# An antibody Fv against a basic helical site on an ECF-like sigma-70 domain

This site mixes many arginines and lysines with a few hydrophobic side chains, mostly on helices. A binder has to accommodate that positive charge and cover the nonpolar surface, while paying for each charged group it strips of water.

The target was an RNA polymerase sigma-70 ECF-like HTH domain-containing protein from the Bacteroidota/Chlorobiota group. All structures and binding outcomes here were computed predictions, not measurements.

Target sequence: MTLEEALAQPSARLELLLDLDEALNRLGELDERLVQVVEYHFFAGLSQQEIADKLGVSVRTVRRDWIKAKAWLTRELRAYDPDPPNR

Starting Fv: VH: EVQLVQSGAEVKKPGASVKVSCKASGYTFTDYDMYWVRQAPGQGLEWIGEIDPESGETNFNEKFKSRATLTVDTSTSTAYLELSSLRSEDTAVYYCARQDVDHYWGQGTLVTVSS VL: DIQMTQSPSSLSASVGDRVTITCKASQNVISGRAWFQQKPGKAPKGLIYSTDLLVSGVPSRFSGSGSGTDFTLTISSLQPEDFATYYCQQDSDDSDTFGQGTKVEIK

Predicted structure:
Amino acid sequence: MTLEEALAQPSARLELLLDLDEALNRLGELDERLVQVVEYHFFAGLSQQEIADKLGVSVRTVRRDWIKAKAWLTRELRAYDPDPPNR
Amino acid sequence: EVQLVQSGAEVKKPGASVKVSCKASGYTFTDYDMYWVRQAPGQGLEWIGEIDPESGETNFNEKFKSRATLTVDTSTSTAYLELSSLRSEDTAVYYCARQDVDHYWGQGTLVTVSS
Amino acid sequence: DIQMTQSPSSLSASVGDRVTITCKASQNVISGRAWFQQKPGKAPKGLIYSTDLLVSGVPSRFSGSGSGTDFTLTISSLQPEDFATYYCQQDSDDSDTFGQGTKVEIK
Repeated sequence: MTLEEALAQPSARLELLLDLDEALNRLGELDERLVQVVEYHFFAGLSQQEIADKLGVSVRTVRRDWIKAKAWLTRELRAYDPDPPNR
Repeated sequence: EVQLVQSGAEVKKPGASVKVSCKASGYTFTDYDMYWVRQAPGQGLEWIGEIDPESGETNFNEKFKSRATLTVDTSTSTAYLELSSLRSEDTAVYYCARQDVDHYWGQGTLVTVSS
Repeated sequence: DIQMTQSPSSLSASVGDRVTITCKASQNVISGRAWFQQKPGKAPKGLIYSTDLLVSGVPSRFSGSGSGTDFTLTISSLQPEDFATYYCQQDSDDSDTFGQGTKVEIK
């Protein structure tokens, strides 16, 4: 299951959402525009063109930002291992 | 196992065209842009352009825009660079690369343009 | 039309040295700043993306920093496998540009 698929599910786990919020805070310390792209996409439901218009950049730049943000978040959340009973 | 495998070396005369192929495997081909870079002997890297394999949309370095064509065949997961009106200064190794954070590259294709 | 200038164009260093390579862009970066390593006869390999984020599998002795038009690659303790040519790269809103390269040679 990809990050995009996990976040789109109505039953997204609270632990994943809390970890995502913390990861976005860390990403924002490194590159604020990447966080803006993620937030506009997932939480405001904007298209890439709408995001580009909001940010004053080309759709190409938004597409590249999305790839970078998704890769970074996937690595941060891939390391996520909910505190399982057998740990 | 992302792999980009390019076509073999080419020798061309000035004024001819060349078409280099780049076959991708190990990922969903339409999920990532493909870009092309060349490197003349003893020289640095020069970005040529990129293509979105889903839409076919392209962007080019202005230097190449009039002579370069980028295409894809999604049924074979293959990207193509065609460069026309070749000159001796086009002698270079041509690379394809997947646009992502990891930047997987093909092995390179030497194109030699000699009179 | 972004121009990228790396400094120095070459340097000689010993194993264990701290190495810093700088890159200066002709205009502010709109997208990302990246660094690539290339050994003779091989394709380039990504090291750093988005100014200071490591590509997966790249050793932690590599780091990046920068803002505006200036950014750097630092190797904190040079290893034998680090002797190579390094390229900076940035993208504008519609194109990519590479620096001219910095050759790191064994002293």

Numbering is sequential along each chain. Each round was compared with the template, the best design up to that point.

## Round 1

Heavy-chain Asp100→Lys + light-chain Leu53→Phe + Ser92→Val + Asp96→Gly replaced residues that, respectively, grazed target Ile67, packed against Trp72, made a backbone hydrogen bond to Arg60, and formed salt bridges with Arg60 and Arg64. The set was expected to hurt binding badly. No reliable pose emerged, perhaps because losing two acids and adding a lysine suited this basic surface poorly.

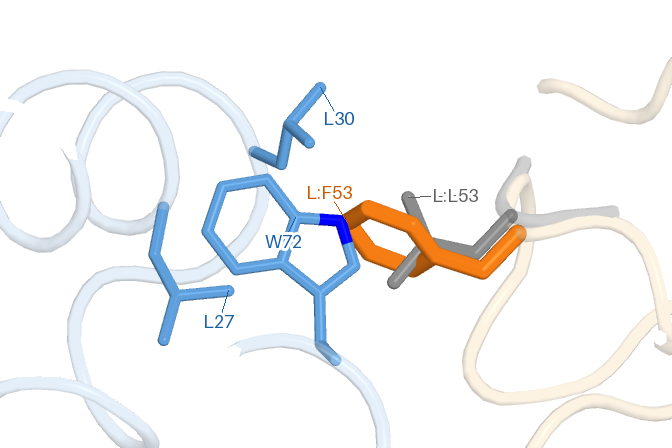
Light-chain Leu53→Phe, laid onto the template's pose near target Leu27, Leu30 and Trp72, with the old side chain gray, the new one orange and target residues blue. These views use one predicted model apiece and draw its polar contacts as dashes; a bond that most other predictions lack is treated as absent in the text.

## Round 2

Heavy-chain Gln99→Met + light-chain Gly32→Ile + Leu53→Phe altered a hydrogen bond donor and acceptor at target Arg64, a glycine brushing Lys68 and the leucine on Trp72. Together they were expected to hurt. In a different pose, Phe53 lay against target Ala71 and Thr74, while Met99 and Ile32 found no stable partner. Losing the glutamine's hydrogen bond may have contributed.

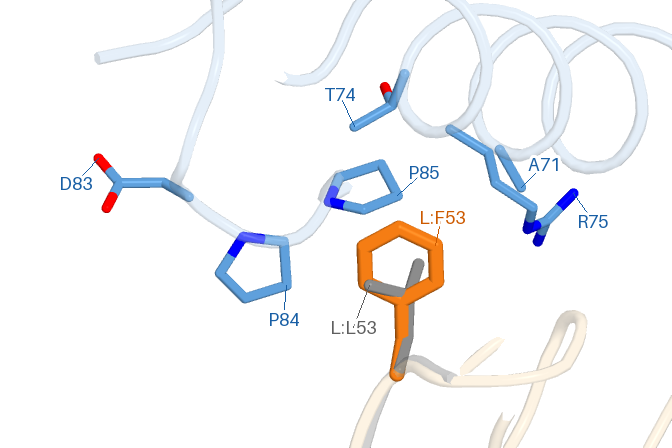
Light-chain Leu53→Phe near target Ala71, Thr74 and Arg75, with the old binder laid onto the new pose.

## Round 3

Next came heavy-chain Asn59→Gln + light-chain Gly32→Tyr + Asp93→Ser. The first two positions skimmed target Arg60 and Lys68, while Asp93 packed on Val57 and hydrogen-bonded to Ser58 and Thr61. This was expected to hurt severely, and the complex could not be modelled confidently. Serine probably could not reproduce the carboxylate's network, though the bulky tyrosine was another suspect.

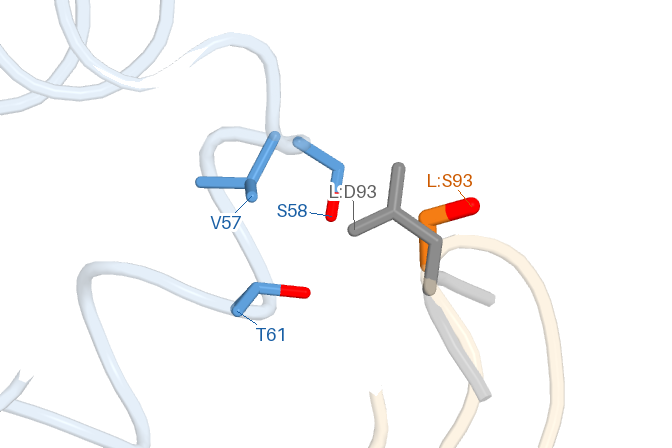
Light-chain Asp93→Ser beside target Val57, Ser58 and Thr61.

## Round 4

Light-chain Leu53→Phe alone enlarged the residue resting on target Trp72. It was expected to make little difference. The ring added contacts with target Leu27 and Leu30, but light-chain Tyr49 lost its hydrogen bond to Arg75, possibly cancelling the gain. The starting design remained the template.

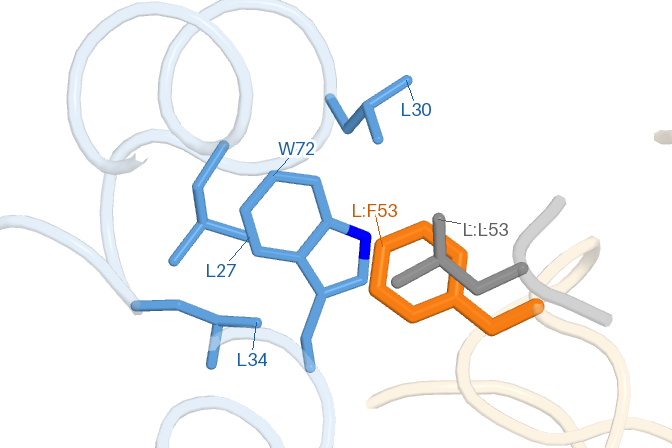
Light-chain Leu53→Phe among target Leu27, Leu30, Leu34 and Trp72.

## Round 5

In heavy-chain Asp52→Tyr + light-chain Ile30→Gly + Ser92→Tyr, the aspartate had just reached target Arg63, and the other two had made backbone hydrogen bonds to target Arg33 and Arg60, respectively. The combination was expected to help and became the template.

The pose shifted. Heavy-chain Tyr52 packed on target Arg63, and light-chain Tyr92 packed on target Arg33, taking over the backbone bond as Gly30 kept only faint contacts. Aromatic rings pair well with arginine's flat guanidinium group, a plausible source of the gain, although no substitution was tested alone.

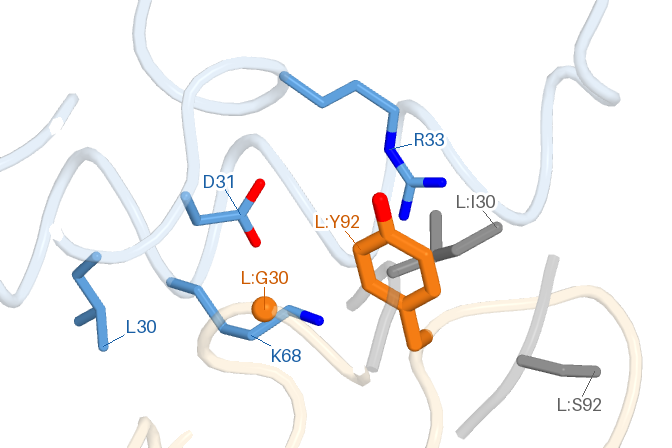
Light-chain Ser92→Tyr + Ile30→Gly near target Leu30, Asp31, Arg33 and Lys68, with the old binder laid onto the new pose.

## Round 6

Heavy-chain Ser55→Asp + light-chain Gly30→Ile + Leu53→Lys + Tyr92→Ser changed a noncontacting serine, the glycine near target Leu30, the leucine on Ala71, Trp72 and Arg75, and the tyrosine on Arg33. A large drop was predicted, so the set was expected to hurt. The pose moved, Ser92 only brushed target Arg60, and Lys53 lay on Leu30. Removing the ring and introducing a positive charge near target Arg75 were both plausible causes.

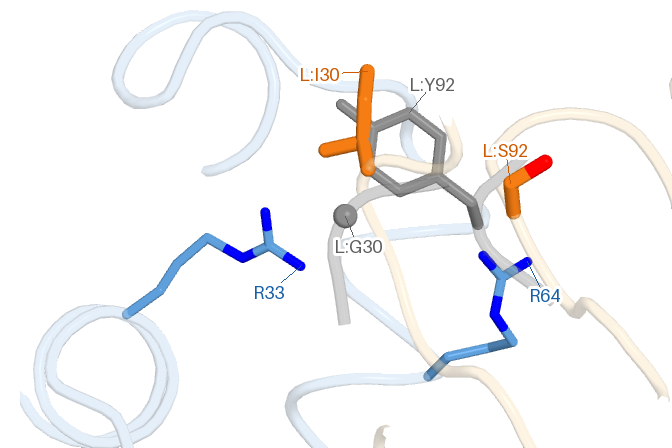
Light-chain Tyr92→Ser + Gly30→Ile near target Arg33 and Arg64, with the old binder laid onto the new pose.

## Round 7

The substitutions were light-chain Ser31→Phe + Ser50→Asp + Asp91→Tyr + Asp94→Ser. In the template, Ser31 met target Leu30 and Asp31, Ser50 met Lys68, Asp91 paired with Arg64 and Lys68, and Asp94 hydrogen-bonded to Ser58 and Thr61. They were expected to hurt greatly. No credible pose remained, probably reflecting the loss of two well-connected carboxylates, crowding by the rings, or both.

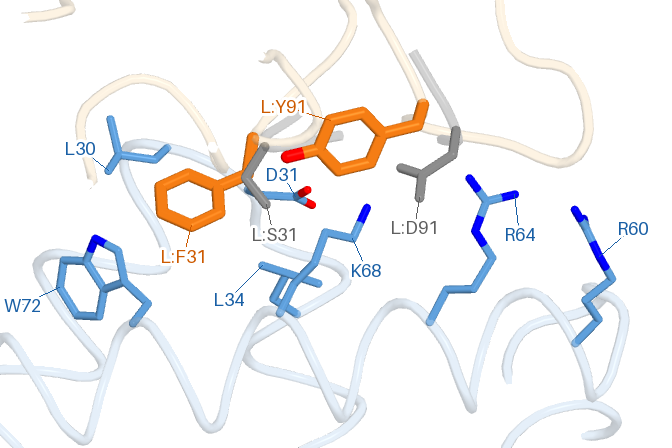
Light-chain Ser31→Phe + Asp91→Tyr near target Leu30, Asp31, Arg64 and Lys68.

## Round 8

Heavy-chain Gln99→Met + light-chain Gly32→Ile + Asp52→Thr replaced residues that packed on target Arg64, grazed Lys68 and formed a salt bridge with Arg75. These were expected to hurt considerably. Met99 and Ile32 again lacked steady contacts, and Thr52 merely skimmed target Trp72. Light-chain Asp96 also lost its bridge to Arg60, so weaker charge pairing was a likely factor.

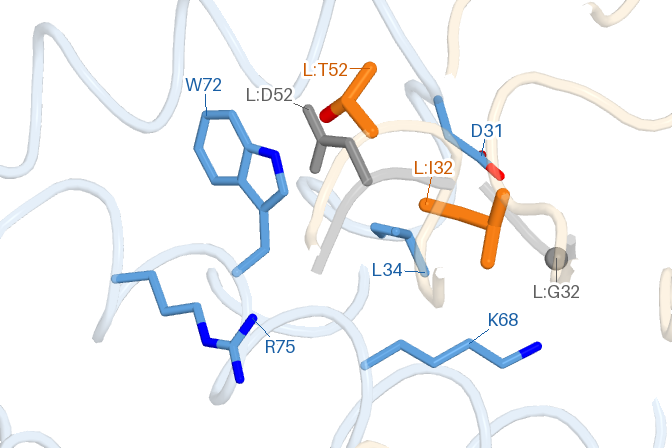
Light-chain Asp52→Thr + Gly32→Ile near target Lys68, Trp72 and Arg75.

## Round 9

Heavy-chain Asn59→Asp + Gln99→Asp + light-chain Leu53→Met involved a faint contact with target Arg60, packing on Arg64, and the leucine spanning Ala71, Trp72 and Arg75. Binding was expected to stay about level. The new acids bridged target Arg60 and Arg64, but heavy-chain Glu50 lost its bridge to Arg64 and Met53 no longer packed on Ala71. The added acids may have competed for arginines that already had partners.

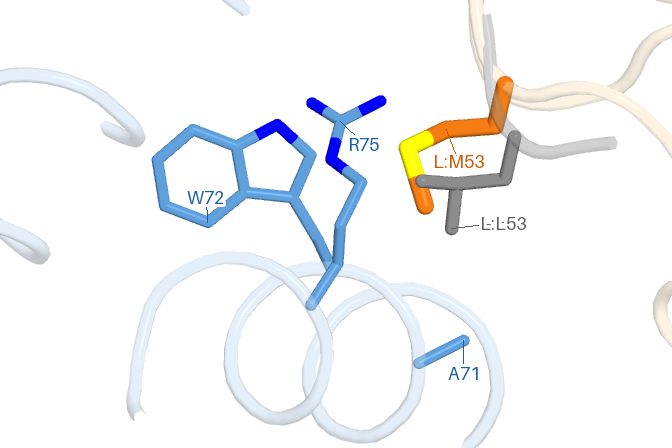
Light-chain Leu53→Met beside target Ala71, Trp72 and Arg75.

## Round 10

Heavy-chain Asp33→Pro + light-chain Ser31→Thr + Tyr49→Phe + Ser50→Asn changed the salt-bridge partner of target Arg63 and the residues against Leu30 and Asp31, Ala71, and Lys68. The group was expected to hurt. Thr31 and Asn50 added hydrogen bonds to target Asp31 and the Lys68 backbone, but Pro33 made no lasting contact and Phe49 only weak ones. The lost bridge may have outweighed the new bonds.

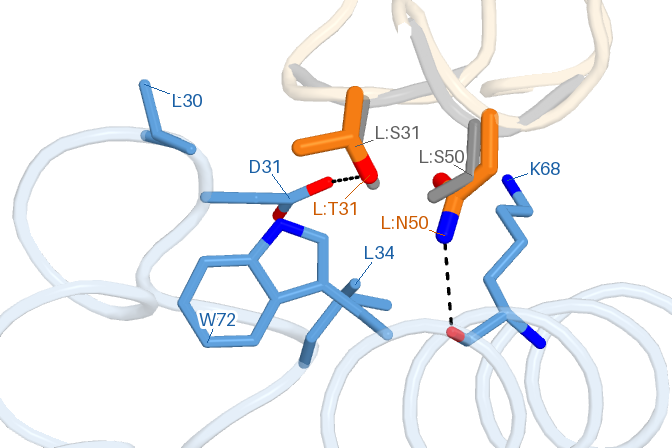
Light-chain Ser31→Thr + Ser50→Asn near target Leu30, Asp31 and Lys68.

## Round 11

For heavy-chain Asp102→Gly + light-chain Gly32→Glu + Asp91→Trp, the first residue had no steady partner, the second brushed target Lys68, and the third bridged Arg64 and Lys68. This was expected to hurt. Glu32 paired with target Arg33 and Lys68 but sat close to acidic Asp31 and Asp65, while Trp91 packed on Lys68 without the old salt bridges. Like-charge repulsion and those lost bridges probably offset the new pairs.

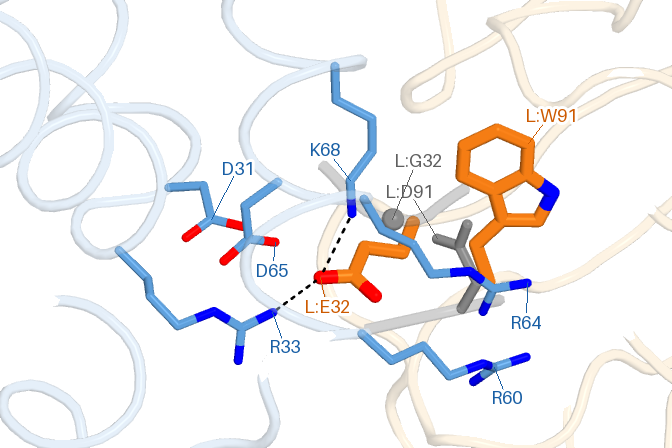
Light-chain Asp91→Trp + Gly32→Glu near target Asp31, Arg33, Arg64, Asp65 and Lys68.

## Round 12

Light-chain Leu53→Phe was tried alone again, with the leucine now against target Ala71, Trp72 and Arg75. The substitution was expected to help and was carried into the template. Phenylalanine kept all three partners, and its broader face probably covered them better. The contrast with round 4 suggested that the ring's value depended on the pose adopted in round 5.

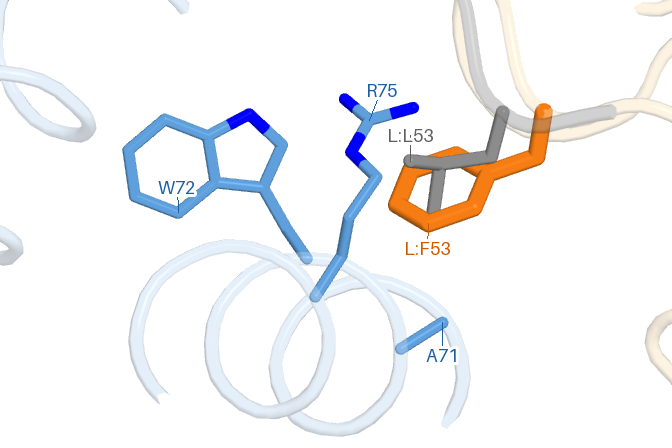
Light-chain Leu53→Phe beside target Ala71, Trp72 and Arg75.

## Round 13

Light-chain Asp94→Tyr replaced the acid hydrogen-bonded to target Ser58 and Thr61. On its own, it was expected to hurt badly. The tyrosine only grazed target Ser58 and Arg60, and the distant bridge from light-chain Asp52 to Arg75 disappeared too. A compact carboxylate suits hydroxyls at the start of a helix, and this one apparently helped seat the whole binder.

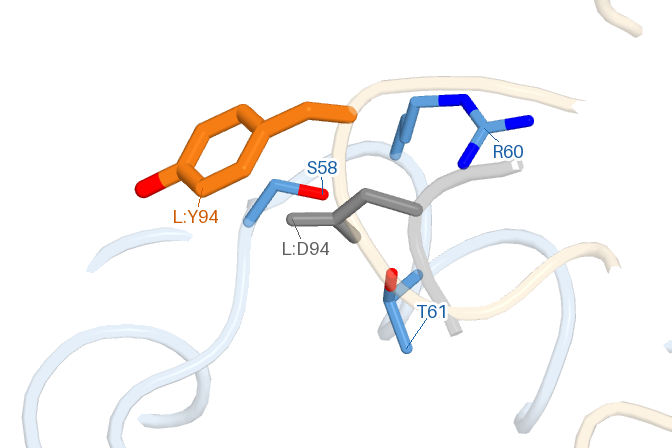
Light-chain Asp94→Tyr beside target Ser58, Arg60 and Thr61.

## Round 14

Heavy-chain Tyr52→Leu + light-chain Thr51→Val + Ser95→Lys altered residues packing on target Arg63 and Leu30 and one bonded through its backbone to Arg60. The set was expected neither to help nor to hurt appreciably, and was not kept. All three contacts persisted, suggesting that covering Arg63 did not require a ring and that the backbone bond tolerated another side chain.

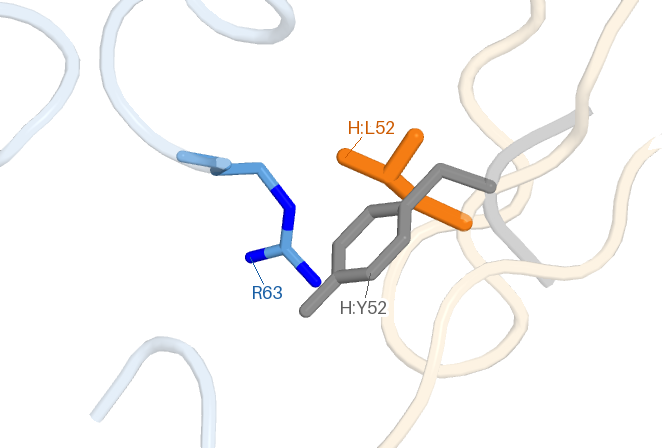
Heavy-chain Tyr52→Leu beside target Arg63.

## Round 15

Heavy-chain Gln99→Trp + Val101→Tyr + light-chain Ser31→Arg + Asp94→Tyr enlarged residues at target Arg64, Ile67, Leu30 and Asp31, and Ser58 and Thr61. They were expected to hurt. Trp99 spread across target Arg64, Ile67 and Lys68, Tyr101 reached Ala71, and Arg31 bridged Asp31. These gains seemingly failed to offset Tyr94, which again lacked the aspartate's hydrogen bonds.

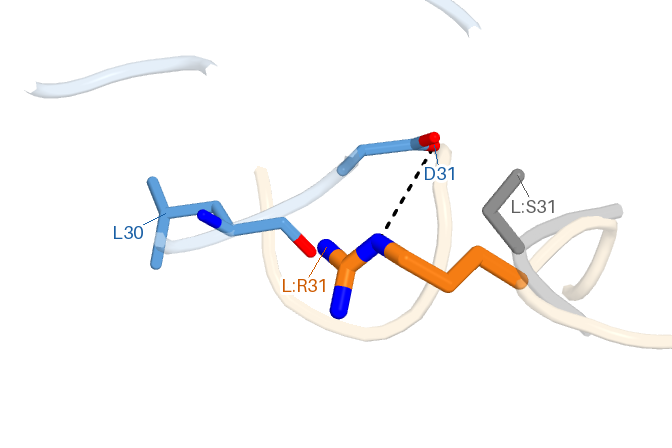
Light-chain Ser31→Arg near target Leu30 and Asp31, with the old binder laid onto the new pose.

## Round 16

In heavy-chain Asp100→Tyr + light-chain Thr51→Ala + Asp52→Thr + Asp94→Glu, the old residues grazed target Ile67, packed on Leu30, bridged Arg75, and bonded to Ser58 and Thr61. The changes were expected to hurt. Glu94 preserved those bonds and added a bridge to target Arg60, and Tyr100 packed on Ile67. The likelier costs were Thr52 losing Arg75 and Ala51 loosening its contact with Leu30.

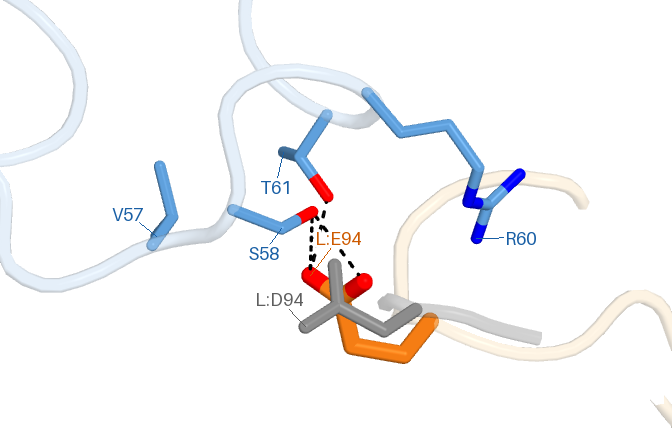
Light-chain Asp94→Glu beside target Val57, Ser58, Arg60 and Thr61.

## Round 17

Heavy-chain Glu50→Asp + Val101→Thr + light-chain Ser31→Thr + Arg33→Val changed the acid bridging target Arg60 and Arg64, a valine near Ile67, the serine on Leu30 and Asp31, and an arginine skimming Leu30. The combination was expected to help and was adopted.

Asp50 kept only its bridge to target Arg60, which heavy-chain Tyr35 now packed against. Thr31 and Thr101 retained their predecessors' contacts, and Val33 had none. Light-chain Asp91 traded its bridge to Arg64 for backbone bonds to Arg64 and Lys68. The contacts did not clearly explain the gain, though removing a positive charge may have contributed.

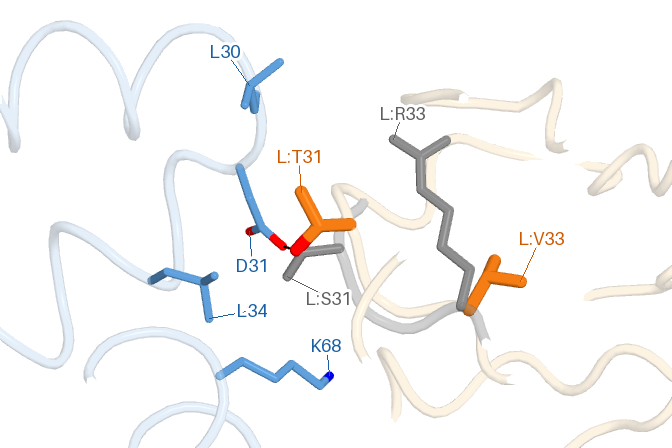
Light-chain Ser31→Thr + Arg33→Val near target Leu30, Asp31, Leu34 and Lys68.

## What the predictions favor

The best design combined the substitutions of rounds 5, 12 and 17. It was predicted to bind far better than the start, with a confidently modelled interface.

Final Fv: VH: EVQLVQSGAEVKKPGASVKVSCKASGYTFTDYDMYWVRQAPGQGLEWIGDIYPESGETNFNEKFKSRATLTVDTSTSTAYLELSSLRSEDTAVYYCARQDTDHYWGQGTLVTVSS VL: DIQMTQSPSSLSASVGDRVTITCKASQNVGTGVAWFQQKPGKAPKGLIYSTDFLVSGVPSRFSGSGSGTDFTLTISSLQPEDFATYYCQQDYDDSDTFGQGTKVEIK

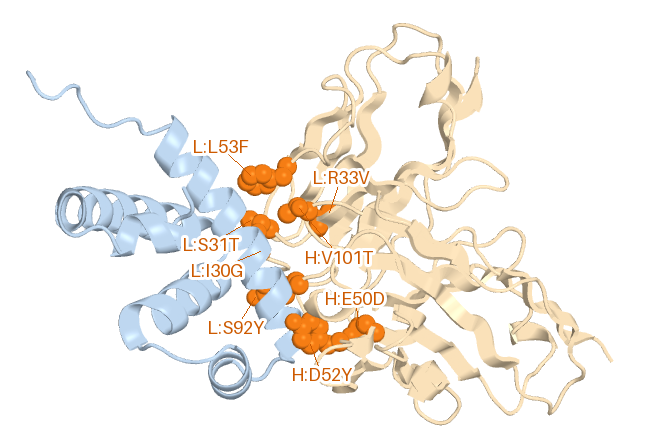
The final complex, with the target pale blue, the binder pale orange and side chains that differ from the start as orange spheres.

The predictions favor well-placed carboxylates. Light-chain Asp94 had the clearest individual support, bonding to target Ser58 and Thr61. In the final model, heavy-chain Asp33 and Glu57 paired with target Arg63, and heavy-chain Asp50 with Arg60. Light-chain Asp96 paired with Arg60 and Arg64, Asp91 with Lys68, and Asp52 with Arg75.

Around these, the models favor nonpolar cover: light-chain Phe53 on target Ala71, Trp72 and Arg75, light-chain Tyr92 on target Arg33, and tyrosine or possibly leucine at heavy-chain 52 on target Arg63. Only the phenylalanine was tested alone. A small hydroxyl residue at light-chain 31 suited target Leu30 and Asp31.

They argue against tyrosine at light-chain 94 and, on evidence from combined substitutions only, against removing paired acids or replacing light-chain Gly32 with anything larger. Extra acids aimed at arginines that already had partners brought no evident predicted gain.